Q: The target is low-specificity L-threonine aldolase from Cytobacillus firmus, and the binder is a nanobody.

Target sequence: MRERLAEDHENAQYLAQQLGQIKGIEIVNQVDTNIIVADVKNLKMNSSEFVEKLRAEGVLSGTFGPSYVRFVTHYDVNRSQLEHAITAIQKTADQII

Starting nanobody: QVQLVESGGGLVQAGDSLRLSCAASGLAESIYYMGWFRQAPGREREFVASIEKDGTAIYGTDSVKGRFAISRDNAKNTMYLQMNSLKPEDTAVYYCAAGLGYYSSDEDDYWGQGTQVTVSS

The two are predicted to dock like this:
Amino acid sequence: MRERLAEDHENAQYLAQQLGQIKGIEIVNQVDTNIIVADVKNLKMNSSEFVEKLRAEGVLSGTFGPSYVRFVTHYDVNRSQLEHAITAIQKTADQII
Amino acid sequence: QVQLVESGGGLVQAGDSLRLSCAASGLAESIYYMGWFRQAPGREREFVASIEKDGTAIYGTDSVKGRFAISRDNAKNTMYLQMNSLKPEDTAVYYCAAGLGYYSSDEDDYWGQGTQVTVSS
Repeated sequence: MRERLAEDHENAQYLAQQLGQIKGIEIVNQVDTNIIVADVKNLKMNSSEFVEKLRAEGVLSGTFGPSYVRFVTHYDVNRSQLEHAITAIQKTADQII
Repeated sequence: QVQLVESGGGLVQAGDSLRLSCAASGLAESIYYMGWFRQAPGREREFVASIEKDGTAIYGTDSVKGRFAISRDNAKNTMYLQMNSLKPEDTAVYYCAAGLGYYSSDEDDYWGQGTQVTVSS
């Protein structure tokens, strides 16, 4: 493995920066790997509902308790997919139900 | 199903160290990630640290990084939190949590009952 892990970490840091600007989402880990933990307690839905709605938008994520969501950036994610994920996350965060 | 049992909490003085343990049983070999959360009186539960099956550690952004170290023994299905240089603001109930899946809205997370850590000045 050459330097692909460094690119995955840069993508995760970019994603974390963008997600941290979304009202109701707080990034709670130091993002120095390809894993991002987001606290969604201030949204109108719990983490399970959030993850399900993202899955419907083609964005895979996982839960960690009722208010935390885990995102993982894989090495084969391109910028277009990353921007799609950011858009889907913003759209989902704006939902009331 | 997974059962989680925390241990190692207690009353200590500022500057002391504690080591928390979380032993998993049941379908413990299926655990993908484990983590620690804490809840101080009157505050919301907050993320402290987590560890993936491959040993990758993830820490919260504030005072815990550099003072706390998470580790995992997959053969024993046990996770540890080494807490050094404890401060009164670390006083909380510490909860162990575990999840079986990596991606899925169908995942259920499992939680322990918590262990009290009290740090006096």

How does the starting design sit?

A: Every structure and outcome here is predicted, and none is measured. Numbering is sequential along each chain, with no antibody scheme. The binder's Tyr33, Phe37, Phe47, Ser50 and Ala97 gather around target Phe64, and its Glu44 and Glu52 form salt bridges with target Lys41 and Arg70. CDR2 lies along target Asn29, Gln30 and Ile35, while CDR3 reaches Leu60, Ser61 and Val72. This design is the first parent.

Q: What do the binder substitutions I58F, Y102F and Y103H do?

A: Ile58 rests on target Asn29 and Ile35, Tyr102 on Val72, and Tyr103 on Leu60. The variant ranks far worse. No reliable pose emerges, so the cause is unclear.

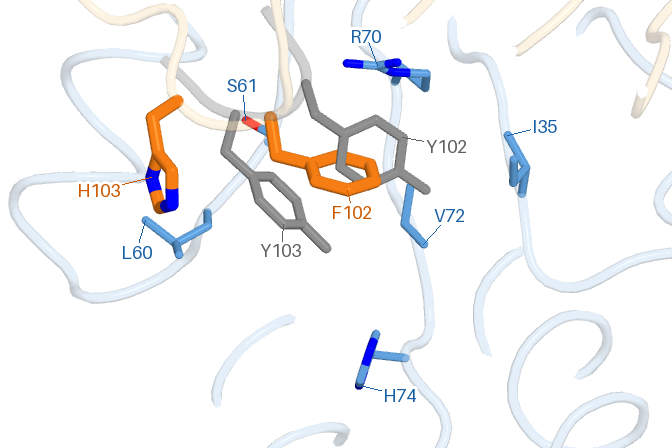
Y102F and Y103H near target Leu60 and Val72, with old side chains gray, new ones orange and target residues blue. Only one of the repeated predictions is pictured each time, with dashes for its possible hydrogen bonds; a bond that most other predictions lack is treated as absent in the text.

Q: And Y33V with E52D?

A: Binder Tyr33 contacts target Phe64 and Arg70 and hydrogen-bonds to Thr63's backbone; binder Glu52 touches Ile35 and pairs with Arg70. The pair is predicted to be harmless, without gain, and the parent stays. Valine retains the packing and aspartate the salt bridge, which may suffice here.

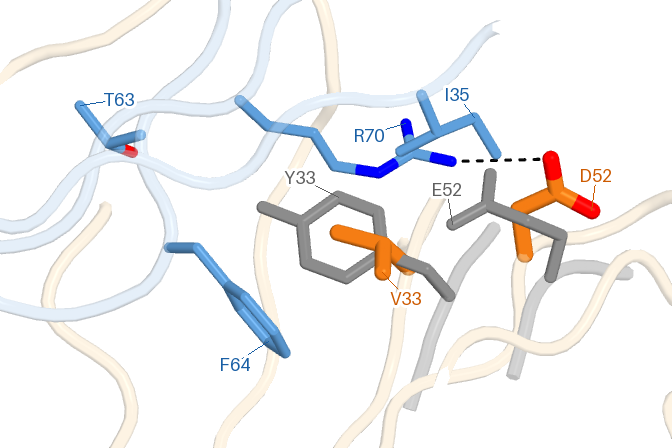
Y33V and E52D near target Phe64 and Arg70.

Q: What about S104I and E107L?

A: Binder Ser104 bonds backbone to backbone with target Ser61, while Glu107 has no lasting contact. Together they are predicted to be very harmful. The pose becomes uncertain; making two polar loop residues hydrophobic may disturb CDR3.

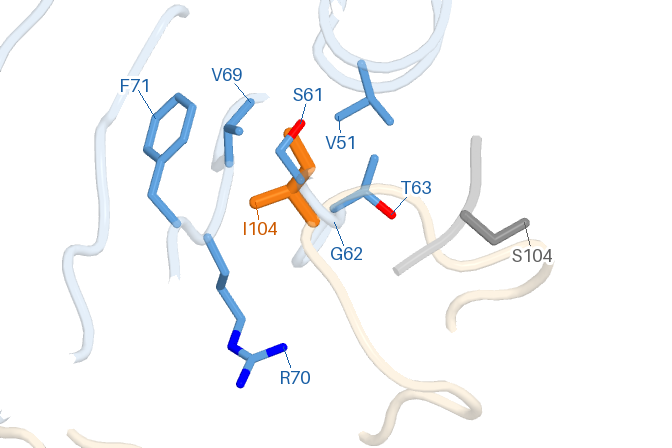
S104I, overlaid on the parent's pose, near target Ser61 and Thr63.

Q: How do G35F and D106R fare?

A: Binder Gly35 grazes target Phe64, and Asp106 grazes Arg55. This ranks worse, with no dependable pose. Crowding of Phe64 or repulsion from Arg55 could be responsible.

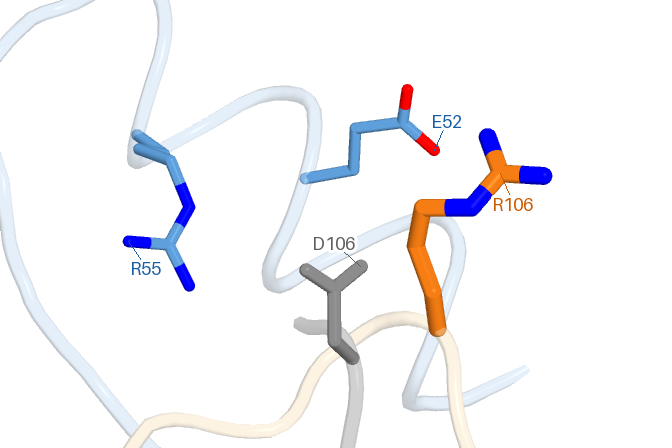
D106R near target Glu52 and Arg55.

Q: What happens with A97P and D109A?

A: Binder Ala97 sits against target Phe64, and Asp109 hydrogen-bonds to Gly65's backbone. The variant ranks far better and becomes the parent. Proline still meets Phe64, Ala109 makes no steady contact, and binder Ser104 now pairs with Thr63's backbone. Removing a charge or stiffening the loop may let CDR3 settle differently.

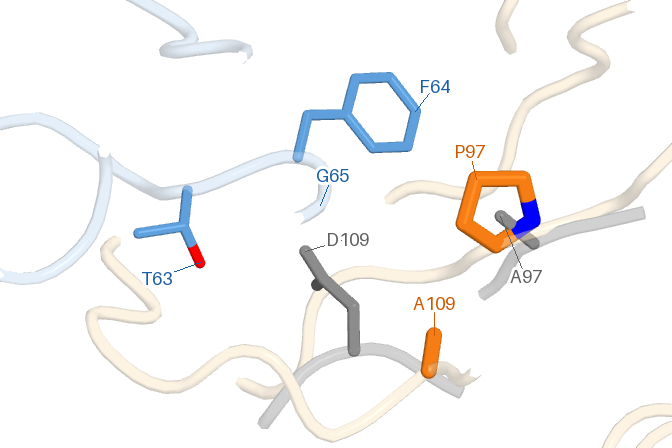
A97P and D109A near target Thr63, Phe64 and Gly65.

Q: And I58T with D106E?

A: Binder Ile58 lies on target Asn29 and Ile35, and Asp106 now bonds through its backbone to Thr63. These are predicted to be helpful, and both carry forward. Glu106 keeps that bond. Thr58 preserves the packing and adds hydrogen bonds to Asn29 and Gln30's backbone, so a small hydroxyl side chain probably suits this polar edge.

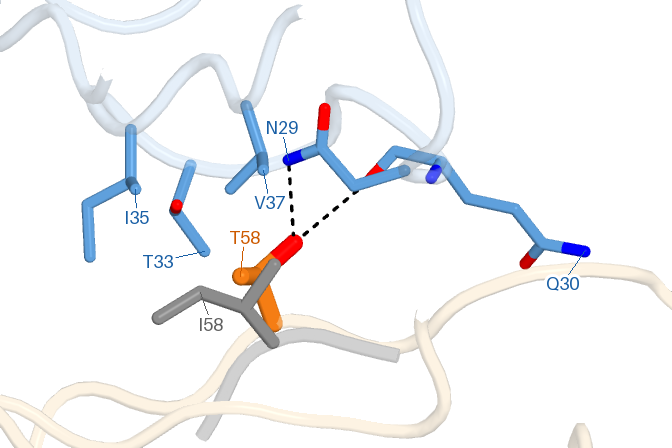
I58T near target Asn29, Gln30 and Ile35.

Q: What of Y33T and T58L?

A: Binder Tyr33 covers target Thr63, Phe64 and Arg70, and Thr58 bonds to Asn29 and Gln30. The result ranks far worse. The nanobody shifts pose, with its Thr33 bonding to target Arg70 and its Leu58 over Val28 and Tyr68. Losing the original anchors may allow the move.

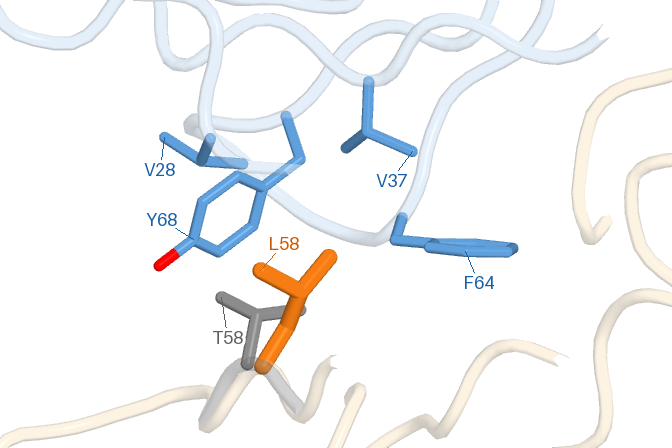
T58L near target Val28 and Tyr68, with the parent overlaid on the new pose.

Q: How about Y33L, P97L and Y103R?

A: Binder Tyr33 and Pro97 both touch target Phe64; Tyr103 lies on Leu60 and Ser61, its backbone bonded to Arg55. The trio is predicted to be very harmful. Without a trustworthy pose, blame cannot be assigned.

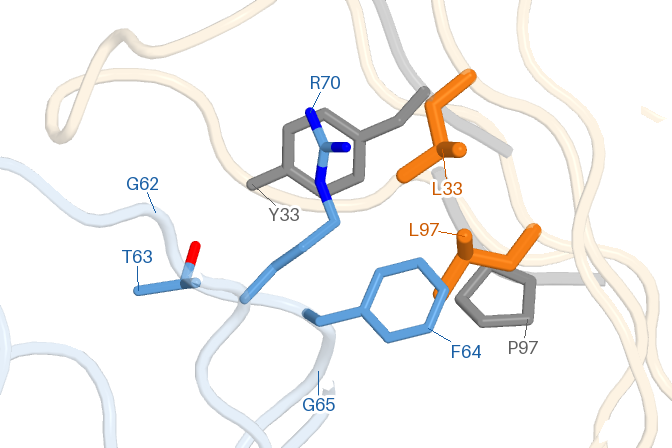
Y33L and P97L near target Phe64 and Arg70.

Q: And P97A with S105N?

A: Binder Pro97 contacts target Phe64, and Ser105 bonds to the target's helical Ser48 and Glu52. The ranking is about the same, so the parent remains. Ala97 still touches Phe64, and Asn105 bonds to target Glu52 and Thr63. Proline looks dispensable, hinting that removing Asp109 drove the earlier gain.

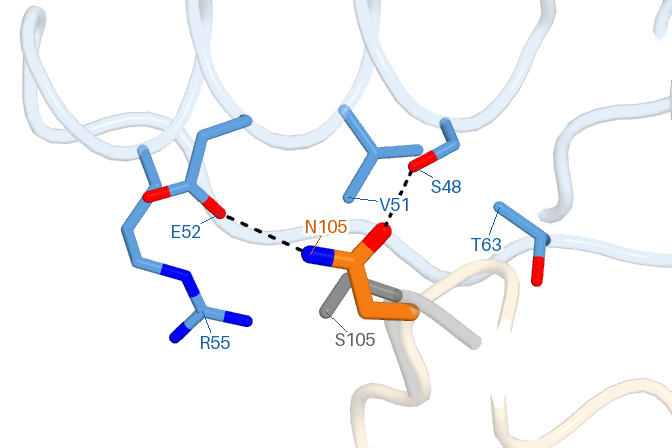
S105N near target Ser48, Glu52 and Thr63.

Q: What do P97A, Y102E and A109N bring?

A: Binder Pro97 meets target Phe64, Tyr102 bonds through its backbone to Arg70, and Ala109 has no steady partner. This variant ranks better and is the new parent. Ala97 and Glu102 keep those contacts, and Glu102 adds a hydrogen bond to target His74. Binder Asn109 bonds to Thr63 and the backbone of Thr63 and Gly65. A neutral amide can both donate and accept hydrogen bonds, which plausibly suits exposed backbone, though the substitutions share the credit.

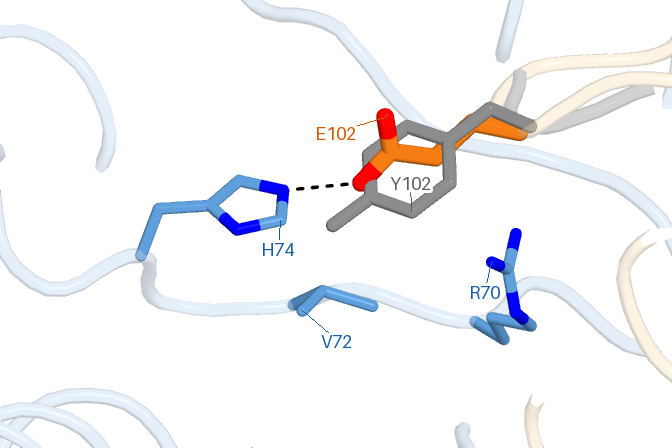
Y102E near target Arg70, Val72 and His74.

Q: What follows from A57V and Y103L?

A: Binder Ala57 brushes target Thr33; Tyr103 contacts Arg55, Leu60 and Ser61 and hydrogen-bonds to His74. The pair is predicted to be harmful. Val57 remains peripheral. Leu103 adds packing on target Gly62 and Val72 but loses the Arg55 and His74 bonds, apparently a poor trade.

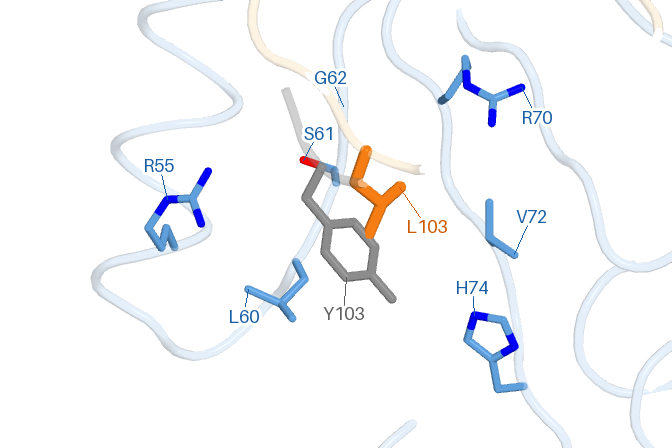
Y103L near target Leu60, Val72 and His74.

Q: And T58R with Y103I?

A: Binder Thr58 bonds to target Asn29 and Gln30, and Tyr103 to Arg55 and His74. Their replacement ranks far worse and leaves no convincing pose. Arginine may be too long for the threonine's site, and isoleucine lacks tyrosine's hydroxyl.

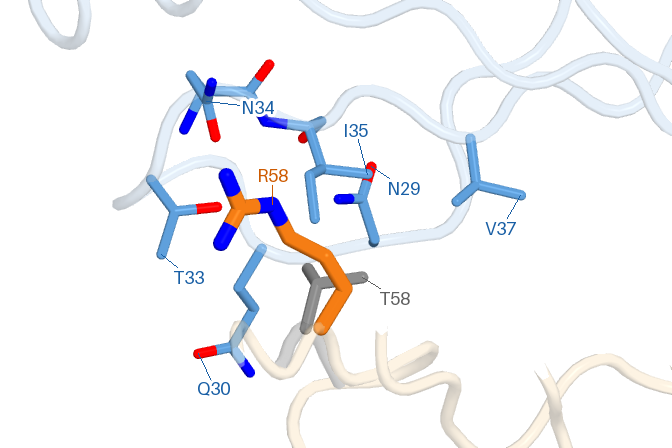
T58R, overlaid on the parent's pose, near target Asn29, Gln30 and Ile35.

Q: How do Y33P and S104T do?

A: Binder Tyr33 and Ser104 both bond to target Thr63, and Tyr33 also covers Phe64 and Arg70. The variant is predicted to be very harmful. Both new residues only skim the target, and binder Ala97 leaves Phe64, suggesting that the centre of the interface loosens.

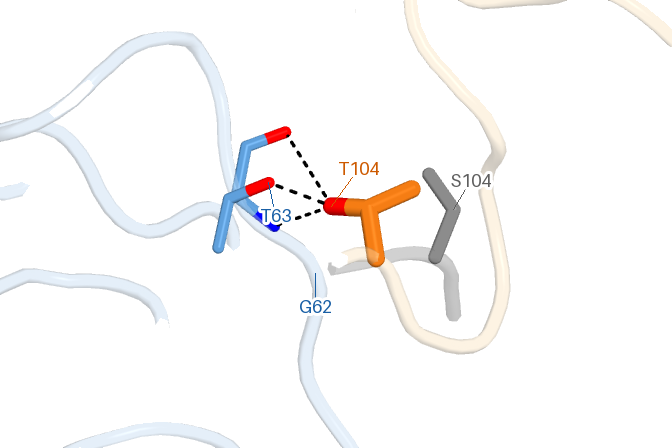
S104T near target Gly62 and Thr63.

Q: What about Y33L and Y103F?

A: The binder's Tyr33 hydrogen-bonds to target Thr63 and its Tyr103 to His74, and both pack. This ranks far worse. Leu33 still contacts target Phe64 and Arg70, and Phe103 contacts Leu60, Ser61 and Val72, but those hydrogen bonds vanish. Packing alone seems insufficient in this parent.

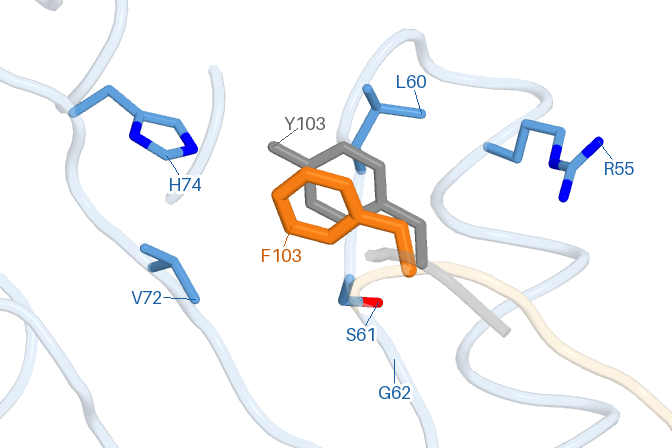
Y103F near target Leu60, Val72 and His74.

Q: And Y33R with Y59E?

A: Binder Tyr33 lies against target Thr63, Phe64 and Arg70, and Tyr59 pairs with Gln30's backbone. The prediction is that these are very harmful. Glu59 keeps the backbone bond, but binder Arg33 puts positive charge beside target Arg70, a likely source of repulsion. Binder Glu44 also loses its salt bridge.

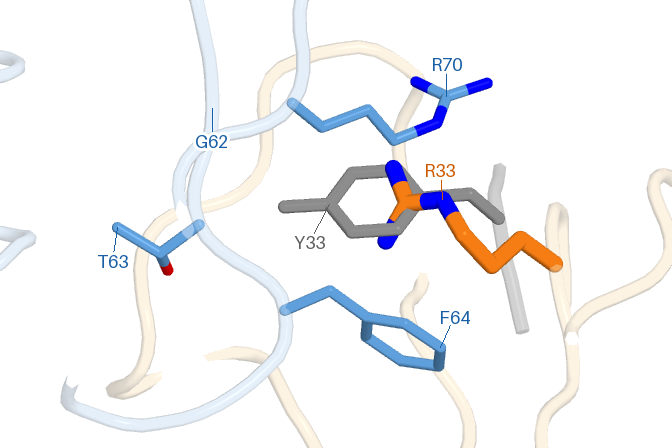
Y33R near target Phe64 and Arg70.

Q: What comes of Y59S and S104I?

A: Binder Tyr59 and Ser104 bond through their backbones to target Gln30 and Thr63, respectively. The variant ranks worse. Both pairings survive, and Ile104 also pairs with target Ser61, so the contacts do not explain the decline.

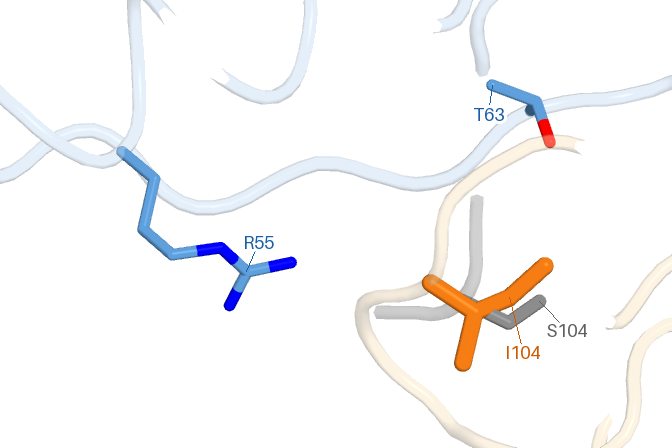
S104I near target Arg55 and Thr63.

Q: How about E102Y and N109T?

A: Binder Glu102 bonds to target Arg70 and His74, and Asn109 to Thr63 and Gly65. Changing both ranks far worse. Tyr102 keeps its predecessor's bonds and adds packing. Thr109 bonds to target Thr63 and touches Phe64 but no longer reaches the backbone, which may be the costlier change.

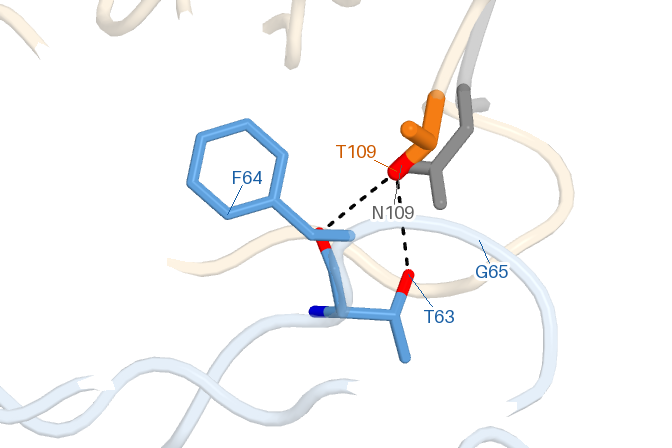
N109T near target Thr63, Phe64 and Gly65.

Q: And Y33V, E52D and T58V?

A: Binder Tyr33 bonds to target Thr63, binder Glu52 pairs with Arg70, and Thr58 bonds to Asn29 and Gln30. The combination is predicted to be very harmful. Val33 and Val58 still pack, but all those polar links disappear. Y33V and E52D are harmless in the starting design, so the missing hydroxyl at 58 is a suspect, although the parent differs too.

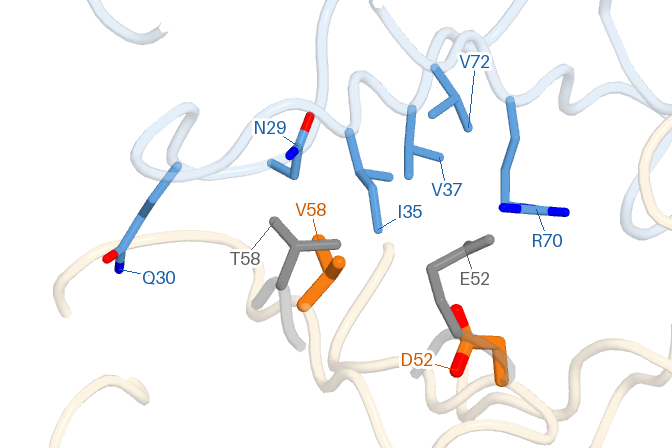
T58V and E52D near target Asn29, Ile35 and Arg70.

Q: Which design comes out best?

A: The parent carrying I58T, Y102E, D106E and D109N. It ranks far better than the start, and its interface is predicted with confidence.

Final sequence: QVQLVESGGGLVQAGDSLRLSCAASGLAESIYYMGWFRQAPGREREFVASIEKDGTATYGTDSVKGRFAISRDNAKNTMYLQMNSLKPEDTAVYYCAAGLGEYSSEEDNYWGQGTQVTVSS

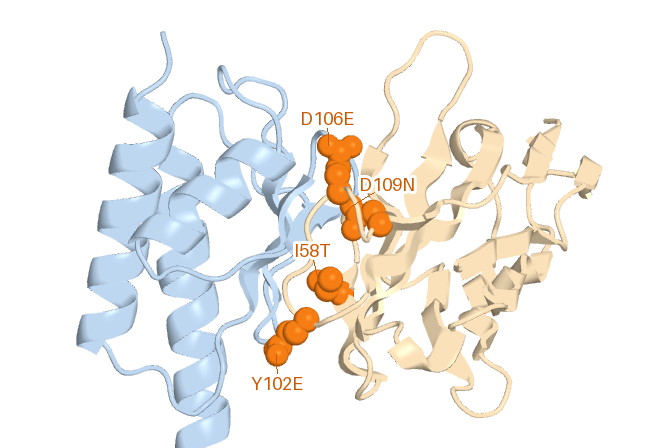
The final complex, with the target pale blue, the binder pale orange and side chains changed from the start as orange spheres.

Q: What does this target want from a binder?

A: The predictions favor enclosing target Phe64 with the binder's Tyr33, Phe37, Ser50 and a small residue at 97, with Phe47 on nearby Tyr68. They favor acids at binder 44 and 52, facing target Lys41 and Arg70. Around that core, they prefer hydrogen bonding: binder Thr58 for target Asn29 and Gln30, Glu102 and Tyr103 for His74, Ser104 and Glu106 for Thr63, and neutral Asn109 for the backbone around Phe64.

They disfavor positive charge beside target Arg70, bulky residues at binder 35 or 58, branched residues at 104, and trading polar contacts at 33, 58 or 103 for packing alone. Every variant combines substitutions, so each preference for a single position remains an inference.